# Binding a mixed polar and aromatic surface on an integron gene cassette protein

An exposed β-strand poses a particular chemical problem for a binder: its backbone groups need precisely placed hydrogen-bond partners, while the side chains around it may call for either polar or hydrophobic neighbours. The bacterial integron gene cassette protein examined here presented such a strand, flanked by aromatic residues and polar loops. All structures and binding outcomes described were computed, and none was measured in a laboratory.

Target sequence: MITKIKAPVSVISVYDHKKRVFRPSAVIWEGRRYKIVKLGYHHAFRTGKTFFHVFSAASETVYFKLVLNTDNLSWEVEEISDGQAD

Starting 92-residue minibinder: MSAKQRFLKLAVDKVLKGKDFALELVHIGGERVLTLYDENGNILDRVDLSKLSEEDREELYSYVAAVIFSPGDLDVEYDKNDNIIKITRKPR

Structure prediction before any mutation:
């Protein structure tokens, strides 16, 4: 069960001073808060003048593919997987 | 002191003191509220982005991005009234 969507999402993200990295720490999706316990793939890309950051982020129950727009600090979710079969 | 300056000073202070911080952009009924959390998860500041001028909003986004995404040491310029007038990162 992998759902591909493109929807606004609220993300609590942390600046880790020691590593000097900015990363998602929790996702608020459909009224529920999902604490991120594992980060996977992270990359940045540019479309025009806008930088985007893509994070693969997993809570204990749900996987998210998150995209941050650095021009306005807004987040979207592109994929959600709940760990269920297919 | 403006909402932009208040927010930026708090975020910059965390970085300069070697502390973590967290950000949350919340969408509430067409309003967008940017929340700054300290290293323990306590709220330090909230800014209603809908109440900022376009200029202040764009500067806030630009300066916050410089704080969190650019590599290098933080370089902050202040005017005589202790307002932040420029934030950059020096390459290592």
């Amino acid at each position: 069960m992998i759902t591909k969507i493109k929807a606004p999402v609220s993300v609590i993200s942390v600046y880790d001073h020691k590593k000097r990295v900015f990363r998602p720490s929790a996702v608020i999706w459909e009224g529920r808060r999902y604490k991120i316990v594992k980060l996977g793939y992270h990359h940045a890309f540019r479309t025009g003048k806008t930088f985007f950051h893509v994070f693969s982020a997993a809570s204990e129950t749900v996987y998210f593919k998150l995209v941050l727009n650095t021009d306005n600090l807004s987040w979207e979710v592109e994929e959600i997987s709940d760990g269920q079969a297919d | 002191m403006s909402a932009k300056q208040r927010f930026l000073k708090l975020a910059v202070d965390k970085v300069l003191k070697g502390k973590d911080f967290a950000l949350e952009l919340v969408h509430i009924g067409g309003e967008r509220v940017l929340t700054l959390y300290d290293e323990n998860g306590n709220i330090l500041d909230r800014v209603d982005l809908s109440k900022l001028s376009e200029e202040d909003r764009e500067e806030l986004y630009s300066y916050v991005a410089a704080v969190i995404f650019s590599p290098g040491d933080l370089d902050v310029e202040y005017d005589k009234n202790d307002n932040i007038i420029k934030i950059t990162r020096k390459p290592r």

In the starting model, the binder's first strand ran alongside the target's, with binder F21 and L23 pairing through their backbones with target Y15 and S13. On the binder's second helix, Y61, V64, I68 and F69 covered a neighbouring surface that included target F22, H53 and L73. All substitutions were made in the binder, and each design was built on the best so far, the current lead.

## The second helix and the loop that follows it

The design carrying G18R, Y61F and F69Y was predicted to underperform the starting binder. R18 gained contact with target H17 but brought positive charge near target R20. F61 kept the tyrosine's packing partners, whereas Y69 lost target F22 and L68. Its added hydroxyl may have suited that hydrophobic patch poorly, although the substitutions were not separated.

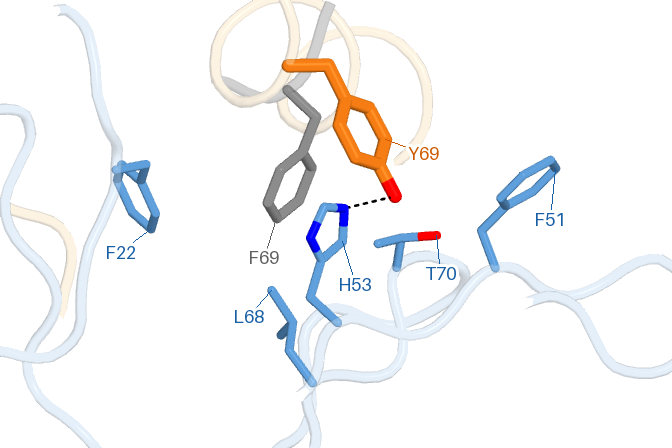
F69Y beside target F22, F51, H53, L68 and T70, with the old side chain gray, the new one orange and target residues blue. Only one of the repeated predictions is pictured each time, with dashes for its possible hydrogen bonds; some don't hold up in repeat predictions, and the text doesn't count them.

Given P71G, the model expected improved binding, and this design became the current lead. Proline had made no stable contact, but the glycine backbone hydrogen-bonded to target R20, and that of binder G72 now reached target Y15. Removing the rigid ring probably let the loop settle against the target.

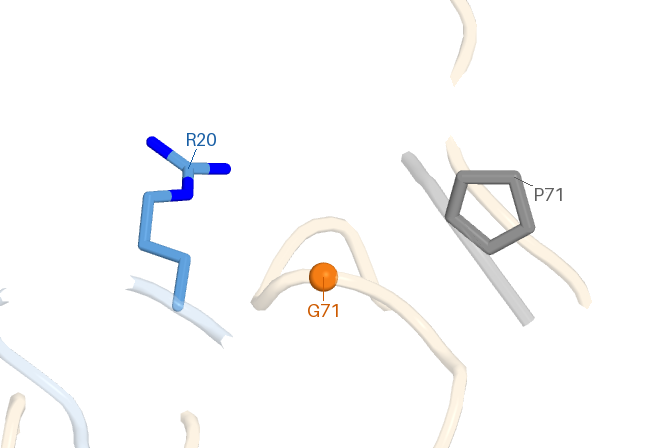
P71G near target R20, with the old binder overlaid on the new pose.

G71M probably bound far more loosely than the current lead. The backbone bond to target R20 survived, but methionine added no contact, and binder V15 lost its packing against target Y15. The loop may have needed a conformation most accessible to glycine.

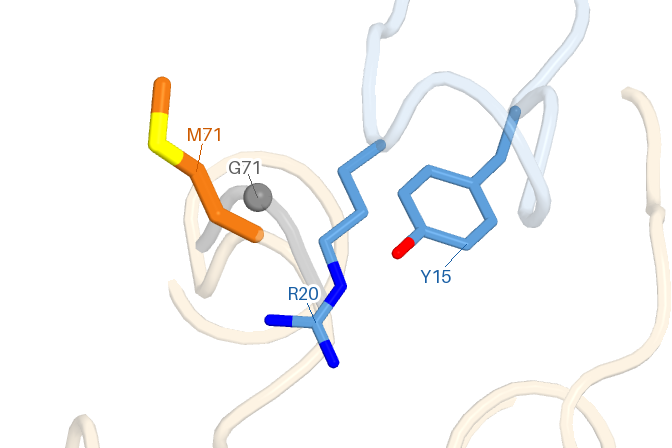
G71M near target Y15 and R20.

## The paired strand and its flanking loops

The D20S design's affinity was estimated to be close to that of the current lead, which was retained. Aspartate had hydrogen-bonded to target H17 while lying near the like-charged target D16. Serine removed that charge and bonded to the backbone of target Y15 and H17, apparently an even exchange.

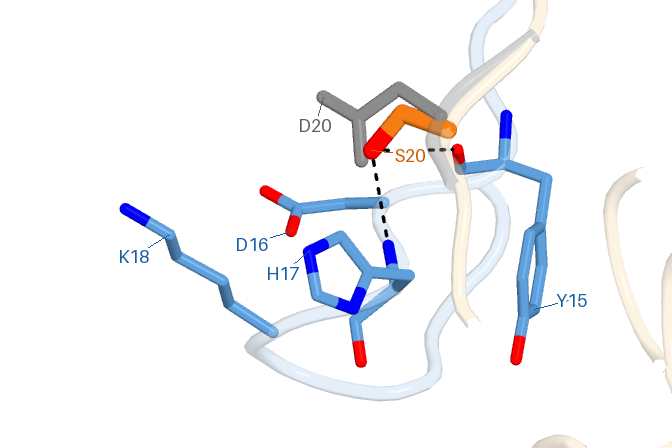
D20S beside target Y15, D16, H17 and K18.

Combining D20S with L25K and Y63H gave a design predicted to outperform the current lead, and all three were carried forward. Leucine had merely rested against target S74. Lysine, a hydrocarbon chain with a polar tip, packed on target L73 and hydrogen-bonded to target S74 and the N72 backbone. Since D20S alone had been neutral and position 63 made no lasting contact, L25K was the likeliest contributor, though it was never tested alone.

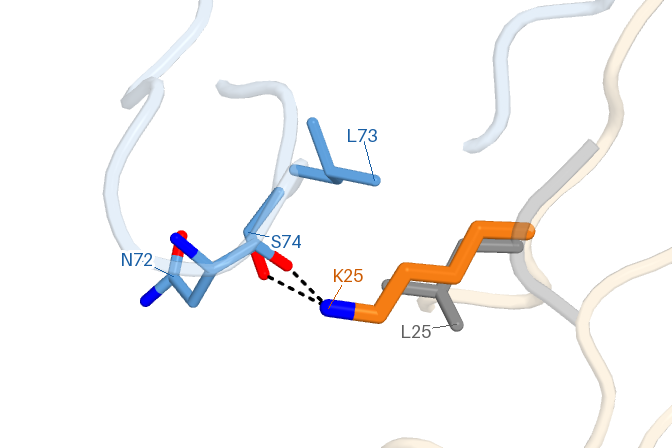
L25K beside target N72, L73 and S74.

With V26I, H27Y and I68P, the model expected greatly diminished binding. Position 26 still only grazed target S10, while Y27 gave up the histidine's contacts with target P8, V9 and S10. P68 still touched target F22, but proline lacks a backbone amide hydrogen and may have distorted the helix.

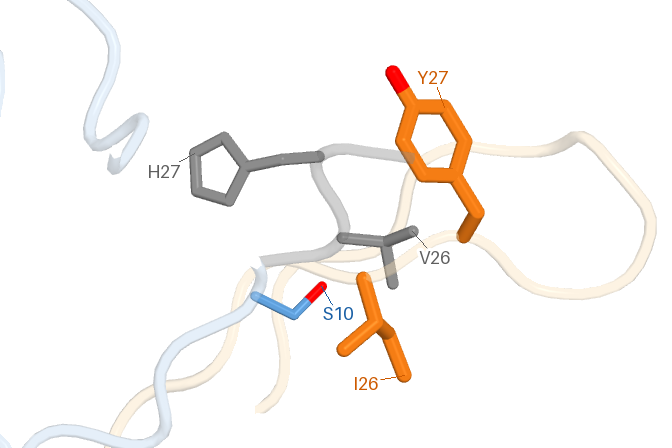
H27Y and V26I near target S10, with the old binder overlaid on the new pose.

The design bearing V15T, K25A and R92Y was probably much looser than the current lead. The more polar T15 no longer packed on target Y15. A25 paired through its backbone with target V11 but lost the lysine's contacts with target N72, L73 and S74. These losses seemingly outweighed any relief from removing the charge of binder R92 near target R20.

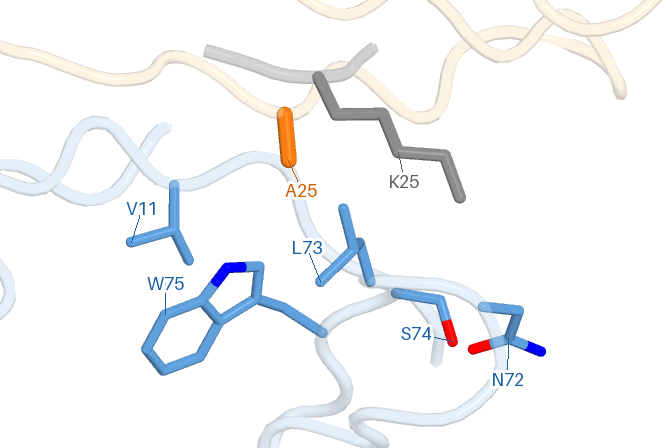
K25A among target V11, N72, L73, S74 and W75.

With E24A, K25S and I68Y, affinity was estimated to be far below that of the current lead. Alanine scarcely reached target I12, on which glutamate had packed. S25 bonded to the backbone of target V11 and L73 but lost the lysine's packing, while Y68 kept target F22 and added a hydrogen bond to target S13. The new bonds apparently could not offset shortening the strand's side chains.

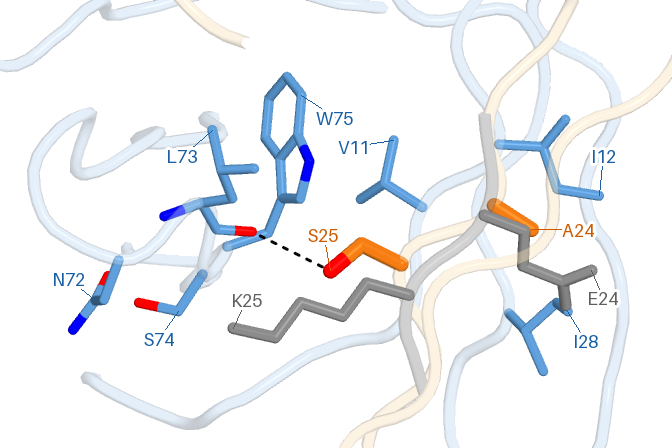
K25S and E24A near target V11, I12, N72, L73 and S74.

The design carrying F21R, K25A and F69T was predicted to underperform the current lead by a wide margin. It could not be placed on the target with confidence, so its contacts were unknown. It lacked the aromatic rings that had covered target Y15 and F22, as well as the lysine, plausibly leaving too little to anchor it.

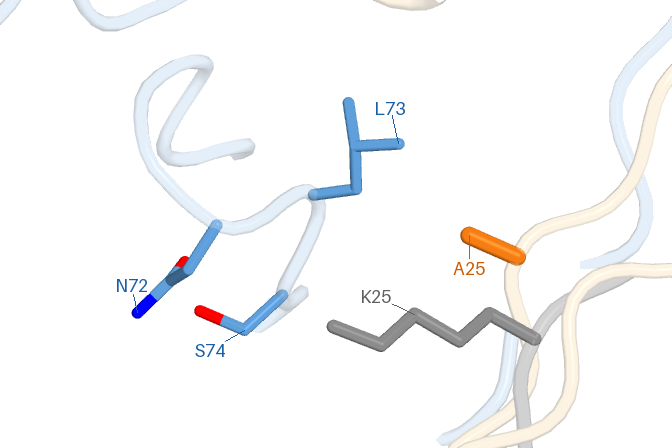
K25A with target N72, L73 and S74.

Given F21V, L23F and Y61Q, the model expected sharply diminished binding. Backbone pairing persisted at positions 21 and 23, but valine did not pack on target Y15, and glutamine lost the tyrosine's contact with target D71. This suggested that pairing needed support from broad side-chain packing.

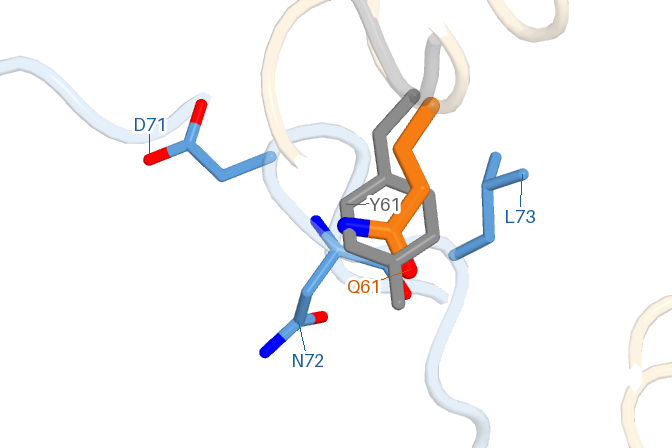
Y61Q beside target D71, N72 and L73.

The combination of S20D, A22V and K25L was probably looser than the current lead. The strand slid by two residues, pairing binder F21, L23 and L25 with target H17, Y15 and S13. D20 now touched target K18, and V22 lay on target D16 instead of V14. Leucine still packed on target L73 but could not form the lysine's side-chain hydrogen bonds, which may have helped hold the original alignment.

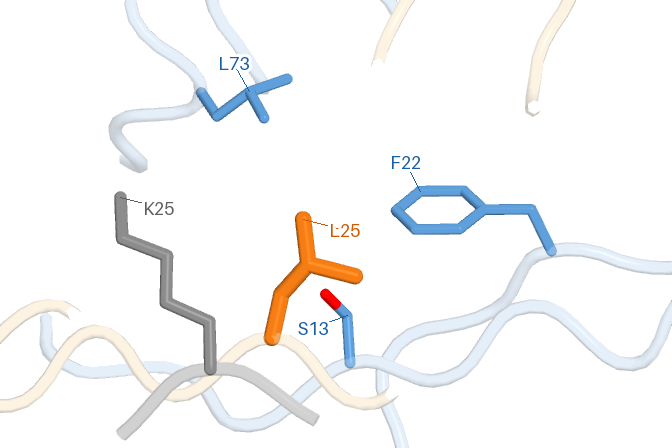
K25L near target S13, F22 and L73, with the old binder overlaid on the new pose.

The affinity of the G18L, E24D and E31Q design was estimated to be much lower than that of the current lead. L18 lost glycine's backbone bond to target H17, the shorter D24 left target I12, and Q31 lost glutamate's hydrogen bond to target S74. Binder V15 and S20 also lost contacts, suggesting a wider loosening around the strand.

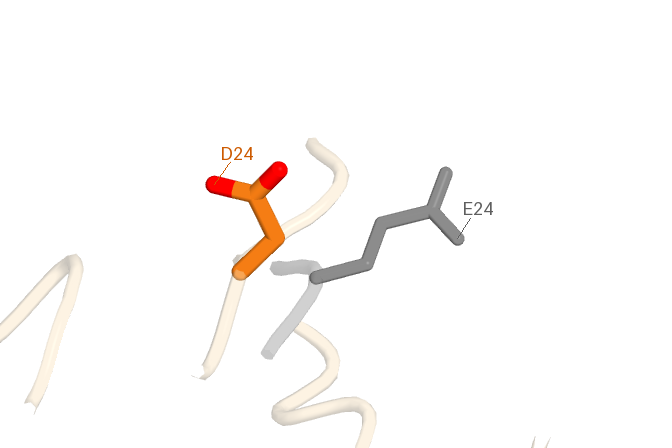
E24D with the old binder overlaid on the new pose, and no target residue close enough to be drawn.

The design carrying A22I, H27D and S50N was predicted to outperform the current lead and replaced it. I22 only brushed target I12, S13 and V14, where alanine had packed on V14. D27 gave up the histidine's contacts, and position 50 stayed out of contact. Binder L23 gained a bond to target S13 and binder L34 met target L73, but both changes had also appeared in a weaker design, so the contacts did not explain the gain.

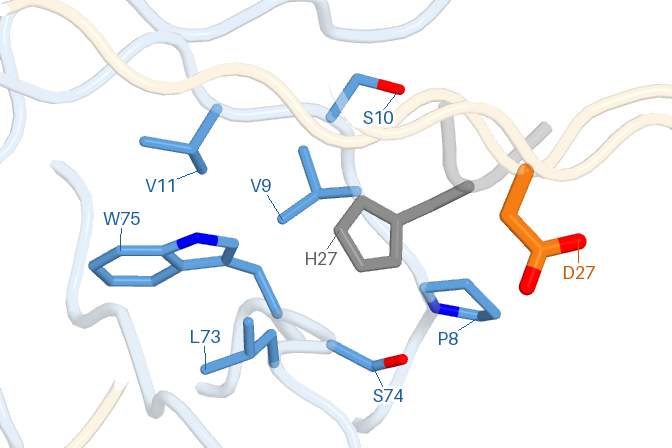
H27D near target P8, V9, S10 and V11.

## The surfaces around target Y15 and L73

With V15G, E24L and Y61E, the model expected greatly diminished binding. L24 preserved packing on target I12, but G15 had no side chain to offer target Y15. E61 retained only target N72, losing D71 and L73; a carboxylate was probably a poor replacement for a ring between acidic and hydrophobic neighbours.

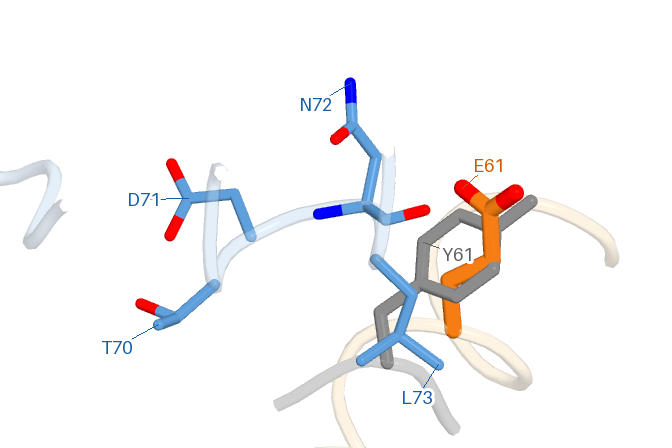
Y61E near target T70, D71, N72 and L73.

The F21H, Y61K and G71E design was probably far looser than the current lead. The binder shifted, and H21 lost both pairing and packing with target Y15. K61 hardly touched target N72 and L73, and E71 lost the bond to target R20. Although both new charges were opposite to nearby target charges, neither formed a salt bridge.

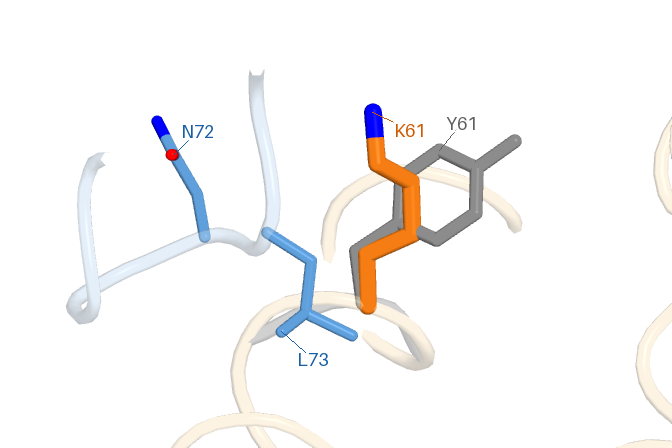
Y61K near target N72 and L73, with the old binder overlaid on the new pose.

With I22T, L23I and K25L, affinity was estimated to be far lower than that of the current lead. The strand again slid by two residues, pairing I23 with target Y15 and L25 with target S13, while T22 made only glancing contacts. The lysine's hydrogen bonds and the contacts of binder V15 and S20 disappeared. Both designs containing K25L slipped this way, but the starting binder had held its alignment with leucine there, so other substitutions probably contributed.

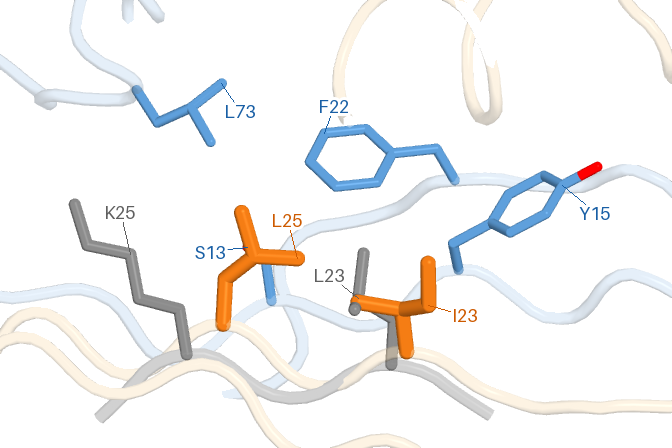
K25L and L23I near target S13, Y15, F22 and L73, with the old binder overlaid on the new pose.

## The interface as a whole

The best design carried D20S, A22I, L25K, H27D, S50N, Y63H and P71G. Its interface was modelled with confidence, and it was predicted to bind far better than the starting binder.

Final sequence: MSAKQRFLKLAVDKVLKGKSFILEKVDIGGERVLTLYDENGNILDRVDLNKLSEEDREELYSHVAAVIFSGGDLDVEYDKNDNIIKITRKPR

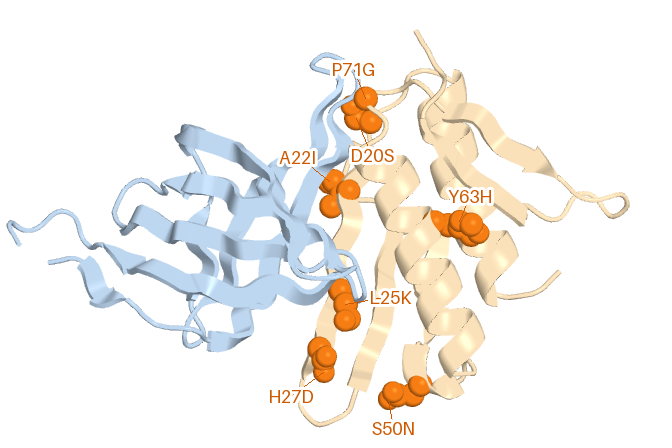
The final complex, with the target pale blue, the binder pale orange and side chains that differ from the start as orange spheres.

The predictions favored a binder strand paired with target Y15 and S13 through positions 21 and 23, supported by hydrophobic V15 and aromatic F21 against target Y15. They favored a side chain at 24 long enough to reach target I12, and lysine at 25, whose chain and amine together suited the target's N72–S74 segment. On the helix, the preferred arrangement placed Y61 over target D71, N72 and L73, V64 on target L73, and hydrophobic I68 and F69 around target F22. Glycine was preferred at 71, in a loop where binder D73 formed a salt bridge with target R20. Position 20 accepted serine or aspartate, and the contacts of binder H27 appeared dispensable.

The predictions disfavored proline or larger side chains at 71, proline in the helix, shortened side chains at 15, 24 and 25, polar replacements for the aromatic residues, and combinations that let the strand slip. Only the preference at 71 was established by single substitutions; the other cautions were inferred from changes made together.